# Fitting an antibody to a dephospho-CoA kinase

An arginine stood out in a surface loop of the GTP-dependent dephospho-CoA kinase from Pyrobaculum arsenaticum. Both chains of the starting antibody Fv converged on it, hydrogen bonding to it through their backbones. All structures and outcomes here were computed, not measured in an experiment.

Target sequence: MTCYKLSRRRDLFAFPYPLTVWRDPPRSVEVVRDFVESYDIRHIYTVGDVVTRNFLEYGLAPTSVAVDEKTRRGIKVEGLGLYKRVIRVNNPPGYITEEAWAAVEEAVEGGVLIKVDGEEDMLSLAFIKLAPPRSVVAYGHYLGALVAIPVDWYRDSILRLFNYLEQCQQKA

Starting antibody: VH: EVQLLESGGDLVQPGGSLRLSCAASGFTFSSYAMSWVRQAPGKGLEWVSAISGSGGRTNYADSVKGRFTISRDNSQNTLYLQMNSLRVEDTAVYICAKDWGYYYGYFDYWGQGTLVTVSS VL: DIQMTQSPSSLSASVGDRVTITCRASQGISSWLAWFQQKPGKAPKSLIYAASKLQSKVPTQFSGSGSGTDFTLTISSLQPEDFATYYCQQYYDYPYTFGGGTKVEIK

Structure prediction before any mutation:
Amino acid sequence: MTCYKLSRRRDLFAFPYPLTVWRDPPRSVEVVRDFVESYDIRHIYTVGDVVTRNFLEYGLAPTSVAVDEKTRRGIKVEGLGLYKRVIRVNNPPGYITEEAWAAVEEAVEGGVLIKVDGEEDMLSLAFIKLAPPRSVVAYGHYLGALVAIPVDWYRDSILRLFNYLEQCQQKA
Amino acid sequence: EVQLLESGGDLVQPGGSLRLSCAASGFTFSSYAMSWVRQAPGKGLEWVSAISGSGGRTNYADSVKGRFTISRDNSQNTLYLQMNSLRVEDTAVYICAKDWGYYYGYFDYWGQGTLVTVSS
Amino acid sequence: DIQMTQSPSSLSASVGDRVTITCRASQGISSWLAWFQQKPGKAPKSLIYAASKLQSKVPTQFSGSGSGTDFTLTISSLQPEDFATYYCQQYYDYPYTFGGGTKVEIK
């Protein structure tokens, strides 16, 4: 997969796409759990430290997770030791780097903790593109909501966001 | 450390009932699906039943459907299997297995099992 | 239901031998296949997930390969502690199903 960077229409990347849950945890996690059980979801991917902590703490264990170095500011996520495969990537703000793509490609198969040096938020797009059927990709919205994307229903709609990204230059 | 300890296996007559328990520790029990897998003496592994972390979704092998009921008590970190209308072919070691995720299907930790013998 | 056909059902080998065990699914299961080791009187132990990913603390003589319908567990150099029964398991779809097992015995 090719490196991408955010170019324009940042507002579309911040849009609260379905499913967006405007509730505090644990209720936000409970809504996603009800969806997971009702629609036979098999794979849950979380992007971001707070989302990952909430899912683990409130009873909805993710298949793989992505977190950044900002976690070190005193947030401890219990349960990360169950992810035995740890991959570190560099991913500048607004980018999906080639190494981030490779990490997500492995992570969709399960059991992976991705530790991002930089920002992890764009990795949600990589998860949405690469996740198998029966998957949900969950991340936090800047206004405090939980966004949970069921890929079977919304993958194609969300992937239109790639129209507003530029490929990174890789010429020798 | 993840630990799973089964109990309740016994000798019962055909048509009888038995309840198995599995005590879990070392992980957030309610976050993970659990399964029962059985192994008849000298035979291979057979999946029996699964339950989601909340208990909201259950599944059964056809051979036990209608006779067995899986349940869990998340406040006591305990998984159960209620077995009714037992048959000789239900004779096996019943093993508790932890799912890797909420309802993923891959089992990362297993108990030692408890023996159920169904005979006249 | 997805049937898993495992072969051979048993084999005899010496320490240091390369051992190959195969597992075939009755339909495509992508890479949603696991391998387990079980010693007599003991709980099964996870070796491989996603067809080829080595579980934590599993020795490197174990490897897995395959996708779709044909899968292989390889023990590159058999150790004394590797004499056991090995099972494949698909977790692609309900109900979860196991192969019949392969008993690896000392020659």

Antibody residues carry H: for the heavy chain or L: for the light chain, while target residues have no prefix. Numbering is sequential along each chain.

That arginine was R42. On one side, target E37 and D40 met CDR-H2. On the other, H43, E109 and R134 met the light chain. CDR-H3 lay across the middle, near a largely uncharged loop running from G59 to T63.

1. H:G101V/H:Y103W was expected to strengthen the complex slightly, and became the running best. In CDR-H3, the glycine had only grazed A61, whereas valine packed against P62 and T63. The tryptophan gave up a backbone hydrogen bond to R42 to lie against D40 and hydrogen bond with it, while H:R57 lost its salt bridge to D40. Added nonpolar contact may have outweighed the losses, but neither edit was tested alone.

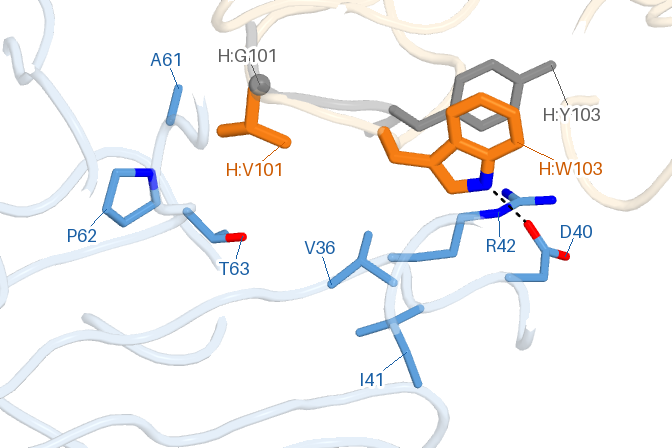
H:G101V/H:Y103W near D40, R42, P62 and T63, with old side chains gray, new ones orange and target residues blue. Each close-up shows one of several predicted models, with close polar atoms joined by dashes; some don't hold up in repeat predictions, and the text doesn't count them.

2. H:S52R was predicted to make the antibody bind worse, and was dropped. This CDR-H2 serine had nestled against helical E37 and hydrogen bonded to it. Arginine formed a salt bridge with D40 instead, and H:S31 lost its contacts with A61. A short polar side chain probably suited the spacing to E37 better than a long charged one.

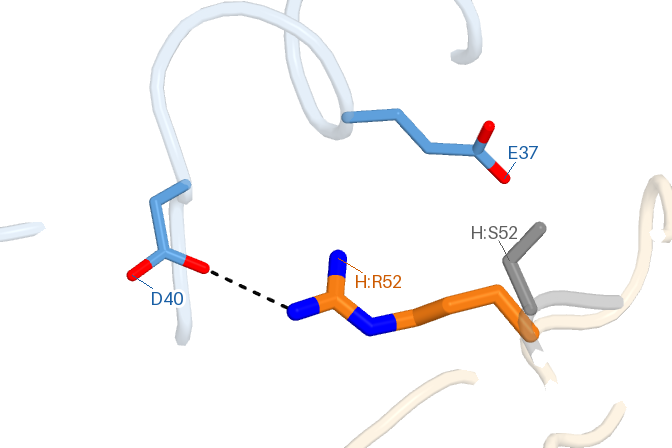
H:S52R beside target E37 and D40.

3. The H:V101L variant showed far stronger predicted binding than the running best, and replaced it. Leucine kept the packing on T63 but left P62, and the antibody shifted on the target. H:R57 regained its salt bridge to D40 and H:W100 hydrogen bonded to the L82 backbone, while H:S31 let go of L56 and A61. The benefit may have come from this repositioning, since leucine's own contacts did not explain it.

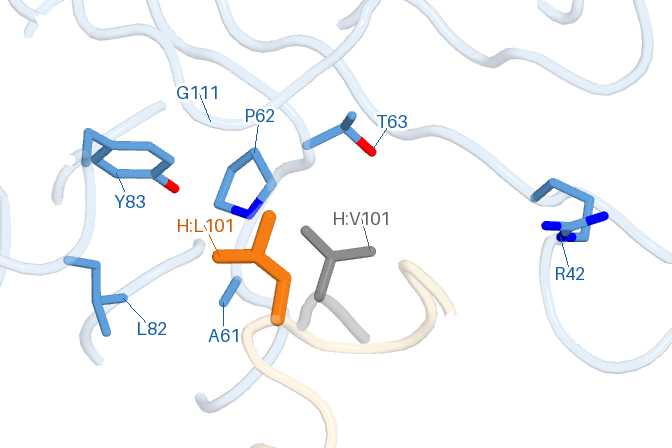
H:V101L among target P62, T63, L82 and Y83.

4. H:L101S was expected to leave the complex about as stable, so leucine stayed. Serine only skimmed A61, P62 and T63, and the bond from H:W100 to L82 disappeared. Meanwhile, H:S31 gained hydrogen bonds to the backbone of L56, G59 and A61. The heavy chain seemed to have an alternative way of settling, in which these bonds offset the lost packing.

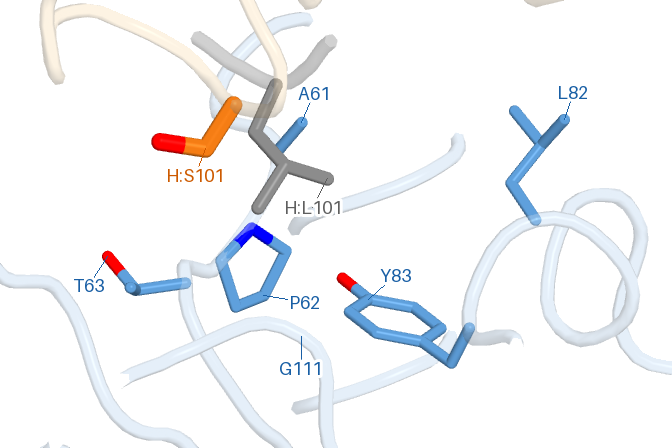
H:L101S beside target A61, P62 and T63.

5. H:S31N/H:L101A made the antibody a worse binder in the prediction, and was discarded. The CDR-H1 asparagine went beyond serine's contact with G59, hydrogen bonding to the backbone of L56, G59, L60 and A61. Alanine, however, lost the packing on T63, and H:W100 again lost its bond to L82. A similar trade had been neutral in design 4, so the contacts left this decline unexplained.

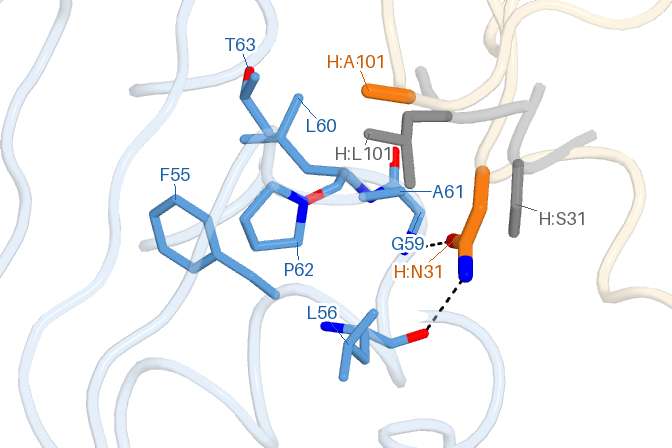
H:S31N/H:L101A along target L56, G59, L60, A61 and T63.

6. The H:L101M/H:W103F/L:Q55E variant was modelled as binding slightly more strongly than the running best, and took its place. Methionine reached Y83 as well as T63. Where tryptophan had rested on E37, phenylalanine settled among V36, I41, R42 and I44, a mostly hydrophobic setting for its nonpolar ring. In CDR-L2, glutamate turned a glancing contact with K84 into a salt bridge. Any of the three could have contributed.

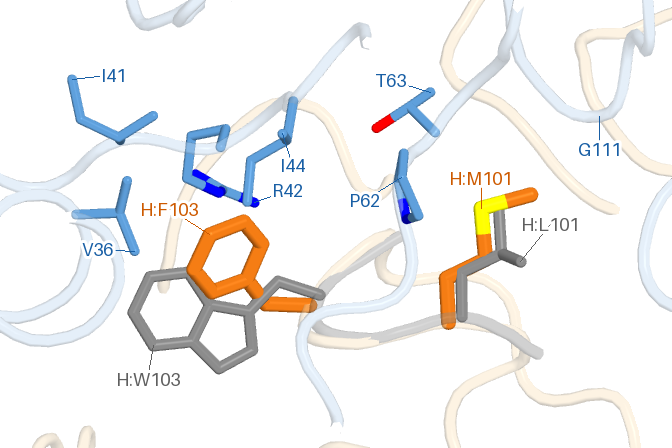
H:L101M/H:W103F near target V36, I41, R42, I44 and T63.

7. H:N59Y/L:S56D/L:Y92W was expected to leave the strength of the complex essentially unchanged, and was not kept. H:Y59 hydrogen bonded to D40, where asparagine had made no lasting contact, and L:D56 formed a salt bridge with K84. The CDR-L3 tryptophan leaned on P132 and kept the backbone bond to R134, but not the one to R42. H:F103 also slipped off I41 and I44, so gains and losses may have cancelled.

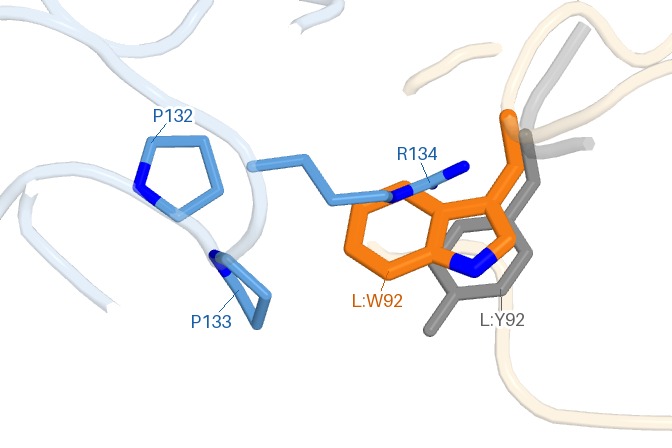
L:Y92W beside target P132, P133 and R134.

8. H:M101L/H:F103W/L:S56D made no real difference to computed binding, and the running best stood. Leucine held T63 and exchanged Y83 for L82, while tryptophan left phenylalanine's hydrophobic patch for E37. Aspartate again paired with K84. That charge pair might have compensated for poorer packing, or all three effects might simply have been small.

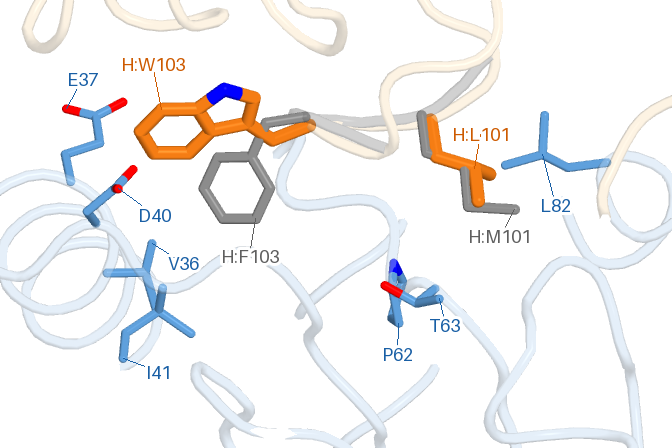
H:M101L/H:F103W near target V36, E37, T63 and L82.

9. The H:N59Y/L:S30R/L:S56D variant had predicted binding on par with the running best, and was set aside. The links to D40 and K84 from design 7 returned. In CDR-L1, arginine replaced a serine with no stable contact and formed a salt bridge with E109, but L:K53 lost its own bridge to that glutamate. E109 had changed partners, which probably added little.

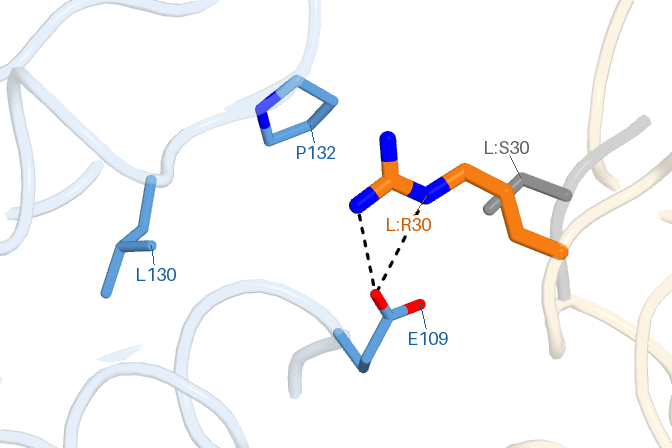
L:S30R near target E109, L130 and P132.

10. H:M101F/L:S30R/L:Y92E was expected to strengthen the complex slightly, and all three edits were carried forward. Phenylalanine kept T63 and Y83 and added P62, L82 and G111, suggesting that a flat ring fitted well between these loops. L:R30 now rested on P133, while L:E92 retained tyrosine's backbone bonds and added a salt bridge to R134. Both shape and charge could have helped.

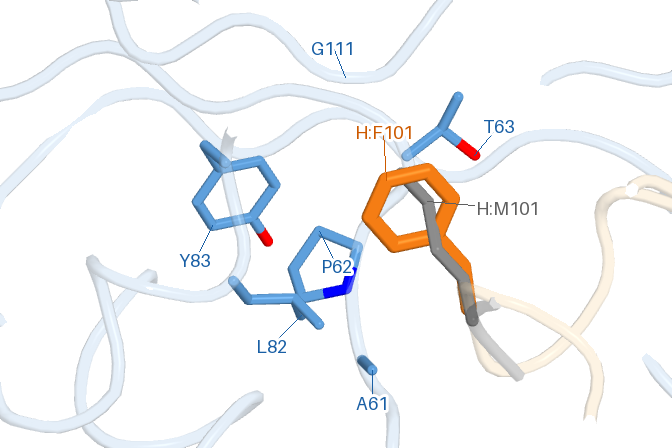
H:M101F among target P62, T63, L82, Y83 and G111.

11. H:Y32W/H:S54K/H:F101W/L:Y96W was predicted to make the antibody bind far worse, and was rejected. H:W32 merely preserved the contacts with A61 and L82, H:W101 lost L82, and L:W96 lost tyrosine's hydrogen bond to R42. The lysine traded serine's bond to E37 for salt bridges with E30 and D34. It also lay against R33, which H:Y102 no longer held. Three larger rings may have disturbed the fit, though no single edit could be blamed.

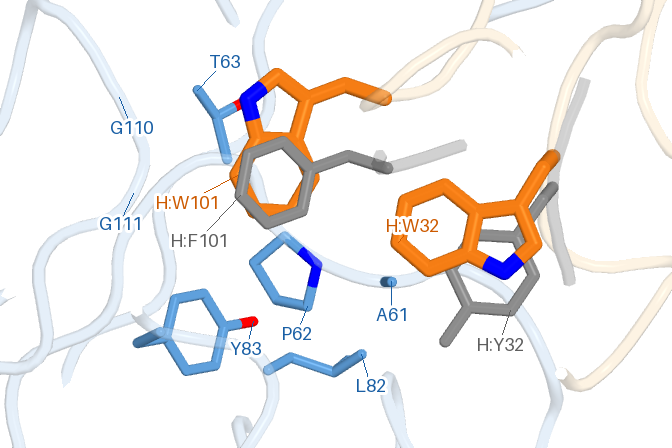
H:Y32W/H:F101W around target A61, P62, T63, L82 and Y83.

12. The H:S54T/H:N59Y/L:S56D variant roughly matched the running best in modelled binding, and was not adopted. Threonine preserved serine's hydrogen bond to E37 and added packing on R33 and E37, in keeping with its extra methyl group. The other edits made their familiar links to D40 and K84. Possibly offsetting these, L:K53 came near the like-charged R85, and L:E92 lost its backbone bond to R134.

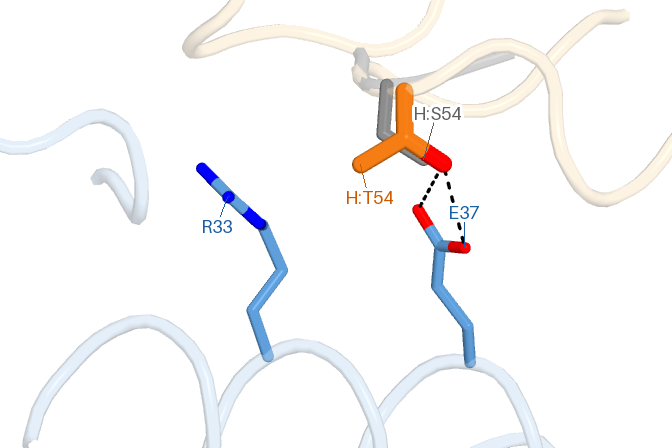
H:S54T beside target R33 and E37.

13. H:F101T/L:A50N/L:Y94Q was expected to weaken the complex, and was dropped. Threonine held P62 and T63 but fell short of L82, Y83 and G111, and glutamine lost tyrosine's packing against R42. Asparagine hydrogen bonded to the backbone of E109 and G110, where alanine had made little contact. Those new bonds apparently could not make up for removing two aromatic rings.

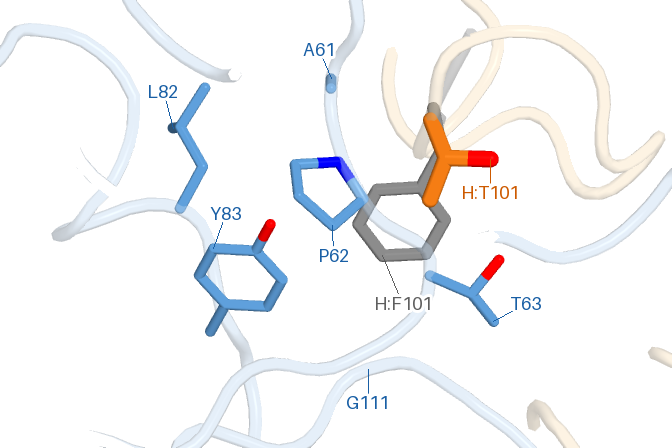
H:F101T among target P62, T63, L82, Y83 and G111.

14. H:S30R/H:R57K/H:N59Y/L:S56D made the antibody bind slightly better in the prediction, and became the running best. H:R30 reached the backbone of target E57, whereas serine had only brushed G59. H:K57 kept the contacts with E37 and D40 without arginine's close approach to the positive R42. H:Y59 and L:D56 again engaged D40 and K84. Since that pair had appeared in several neutral designs, relief of charge repulsion was a plausible, though untested, source of the gain.

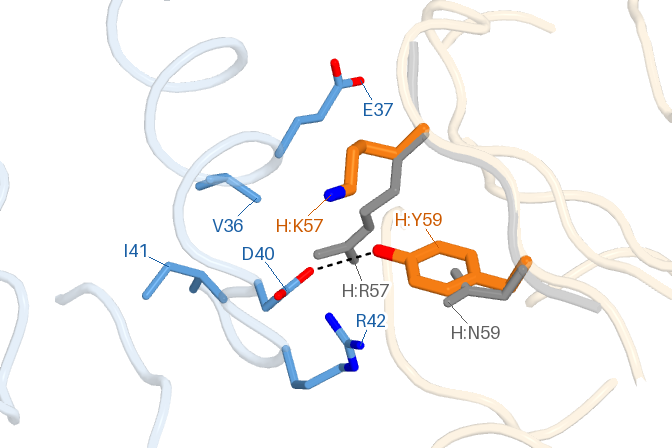
H:R57K/H:N59Y near target E37, D40 and R42.

15. The H:Y102T/L:W32Q variant showed weaker computed binding than the running best, and was discarded. Threonine still bonded to the A61 backbone and picked up I44, but lost tyrosine's packing on R33, G59 and L60 and its hydrogen bond to E37. In CDR-L1, tryptophan had covered H43, E109 and P132, whereas glutamine scarcely reached the first two. Losing broad ring surfaces was again the likely cost.

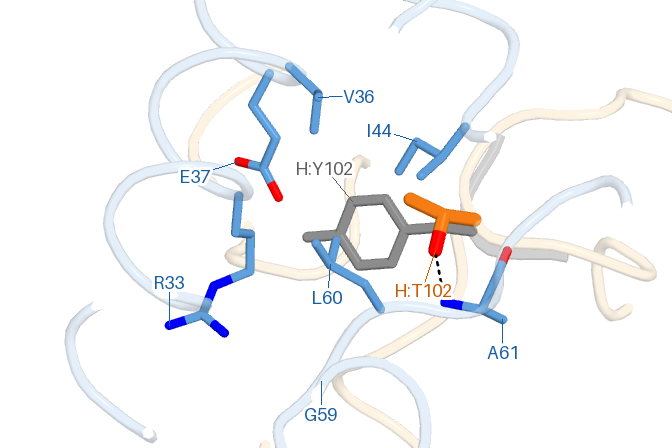
H:Y102T among target R33, E37, I44, L60 and A61.

16. H:R30S/L:S31T was expected to leave the complex about as strong, so the running best stayed. Restoring serine removed the hydrogen bond to the E57 backbone, and the light-chain threonine remained at the fringe of E109, like the serine before it. H:Y59 switched its hydrogen bond from D40 to R42. This suggested that H:R30 had not been essential to design 14.

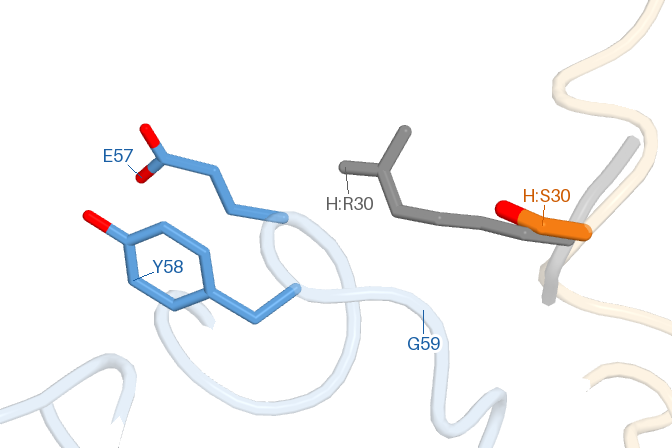
H:R30S beside target E57, Y58 and G59.

17. H:Y102I/L:D56Q was predicted to make the antibody bind much as before, and was not kept. Isoleucine lost tyrosine's hydrogen bonds but packed against R42, I44 and L60, while glutamine gave up the salt bridge to K84. A sizeable aliphatic side chain therefore seemed able to stand in for the ring, and a second acid beside K84 looked dispensable.

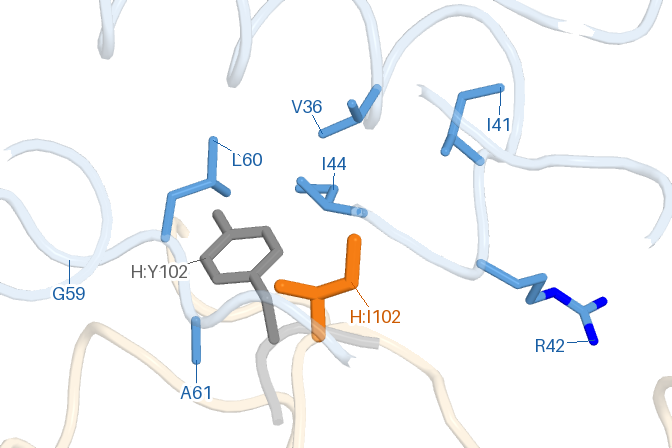
H:Y102I among target R42, I44 and L60.

Design 14 was the best overall, with far stronger predicted binding than the starting antibody and a confidently modelled interface. It carried H:S30R/H:R57K/H:N59Y/H:G101F/H:Y103F and L:S30R/L:Q55E/L:S56D/L:Y92E.

Final antibody: VH: EVQLLESGGDLVQPGGSLRLSCAASGFTFRSYAMSWVRQAPGKGLEWVSAISGSGGKTYYADSVKGRFTISRDNSQNTLYLQMNSLRVEDTAVYICAKDWFYFYGYFDYWGQGTLVTVSS VL: DIQMTQSPSSLSASVGDRVTITCRASQGIRSWLAWFQQKPGKAPKSLIYAASKLEDKVPTQFSGSGSGTDFTLTISSLQPEDFATYYCQQYEDYPYTFGGGTKVEIK

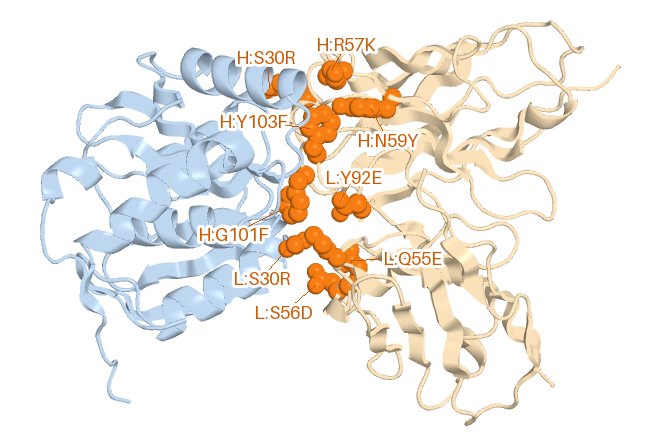
The whole final complex, with the target pale blue, the antibody pale orange and side chains that differ from the start as orange spheres.

For this target, the predictions favored a largely aromatic core supplied by CDR-H3. H:W100 lay against L82 and K84, H:F101 between P62, T63 and Y83, H:F103 against V36 and R42, and H:Y104 against H43 and E109, with L:W32 and L:Y94 alongside. H:102 accepted tyrosine or isoleucine. At H:101, the seating of the antibody seemed to matter more than size alone, since leucine far outperformed valine yet serine matched leucine.

Around that core, the predictions favored small hydroxyl side chains at H:52 and H:54 for E37, lysine at H:57 for D40, and light-chain acids facing K84 and R134. Most of these preferences rested on combined edits. Designs fared worse when they put long basic residues at H:52 or H:54, introduced several tryptophans together, or replaced pairs of contacting rings with smaller polar groups. Extra salt bridges and hydrogen bonds often brought no predicted gain, especially when existing contacts were lost along the way.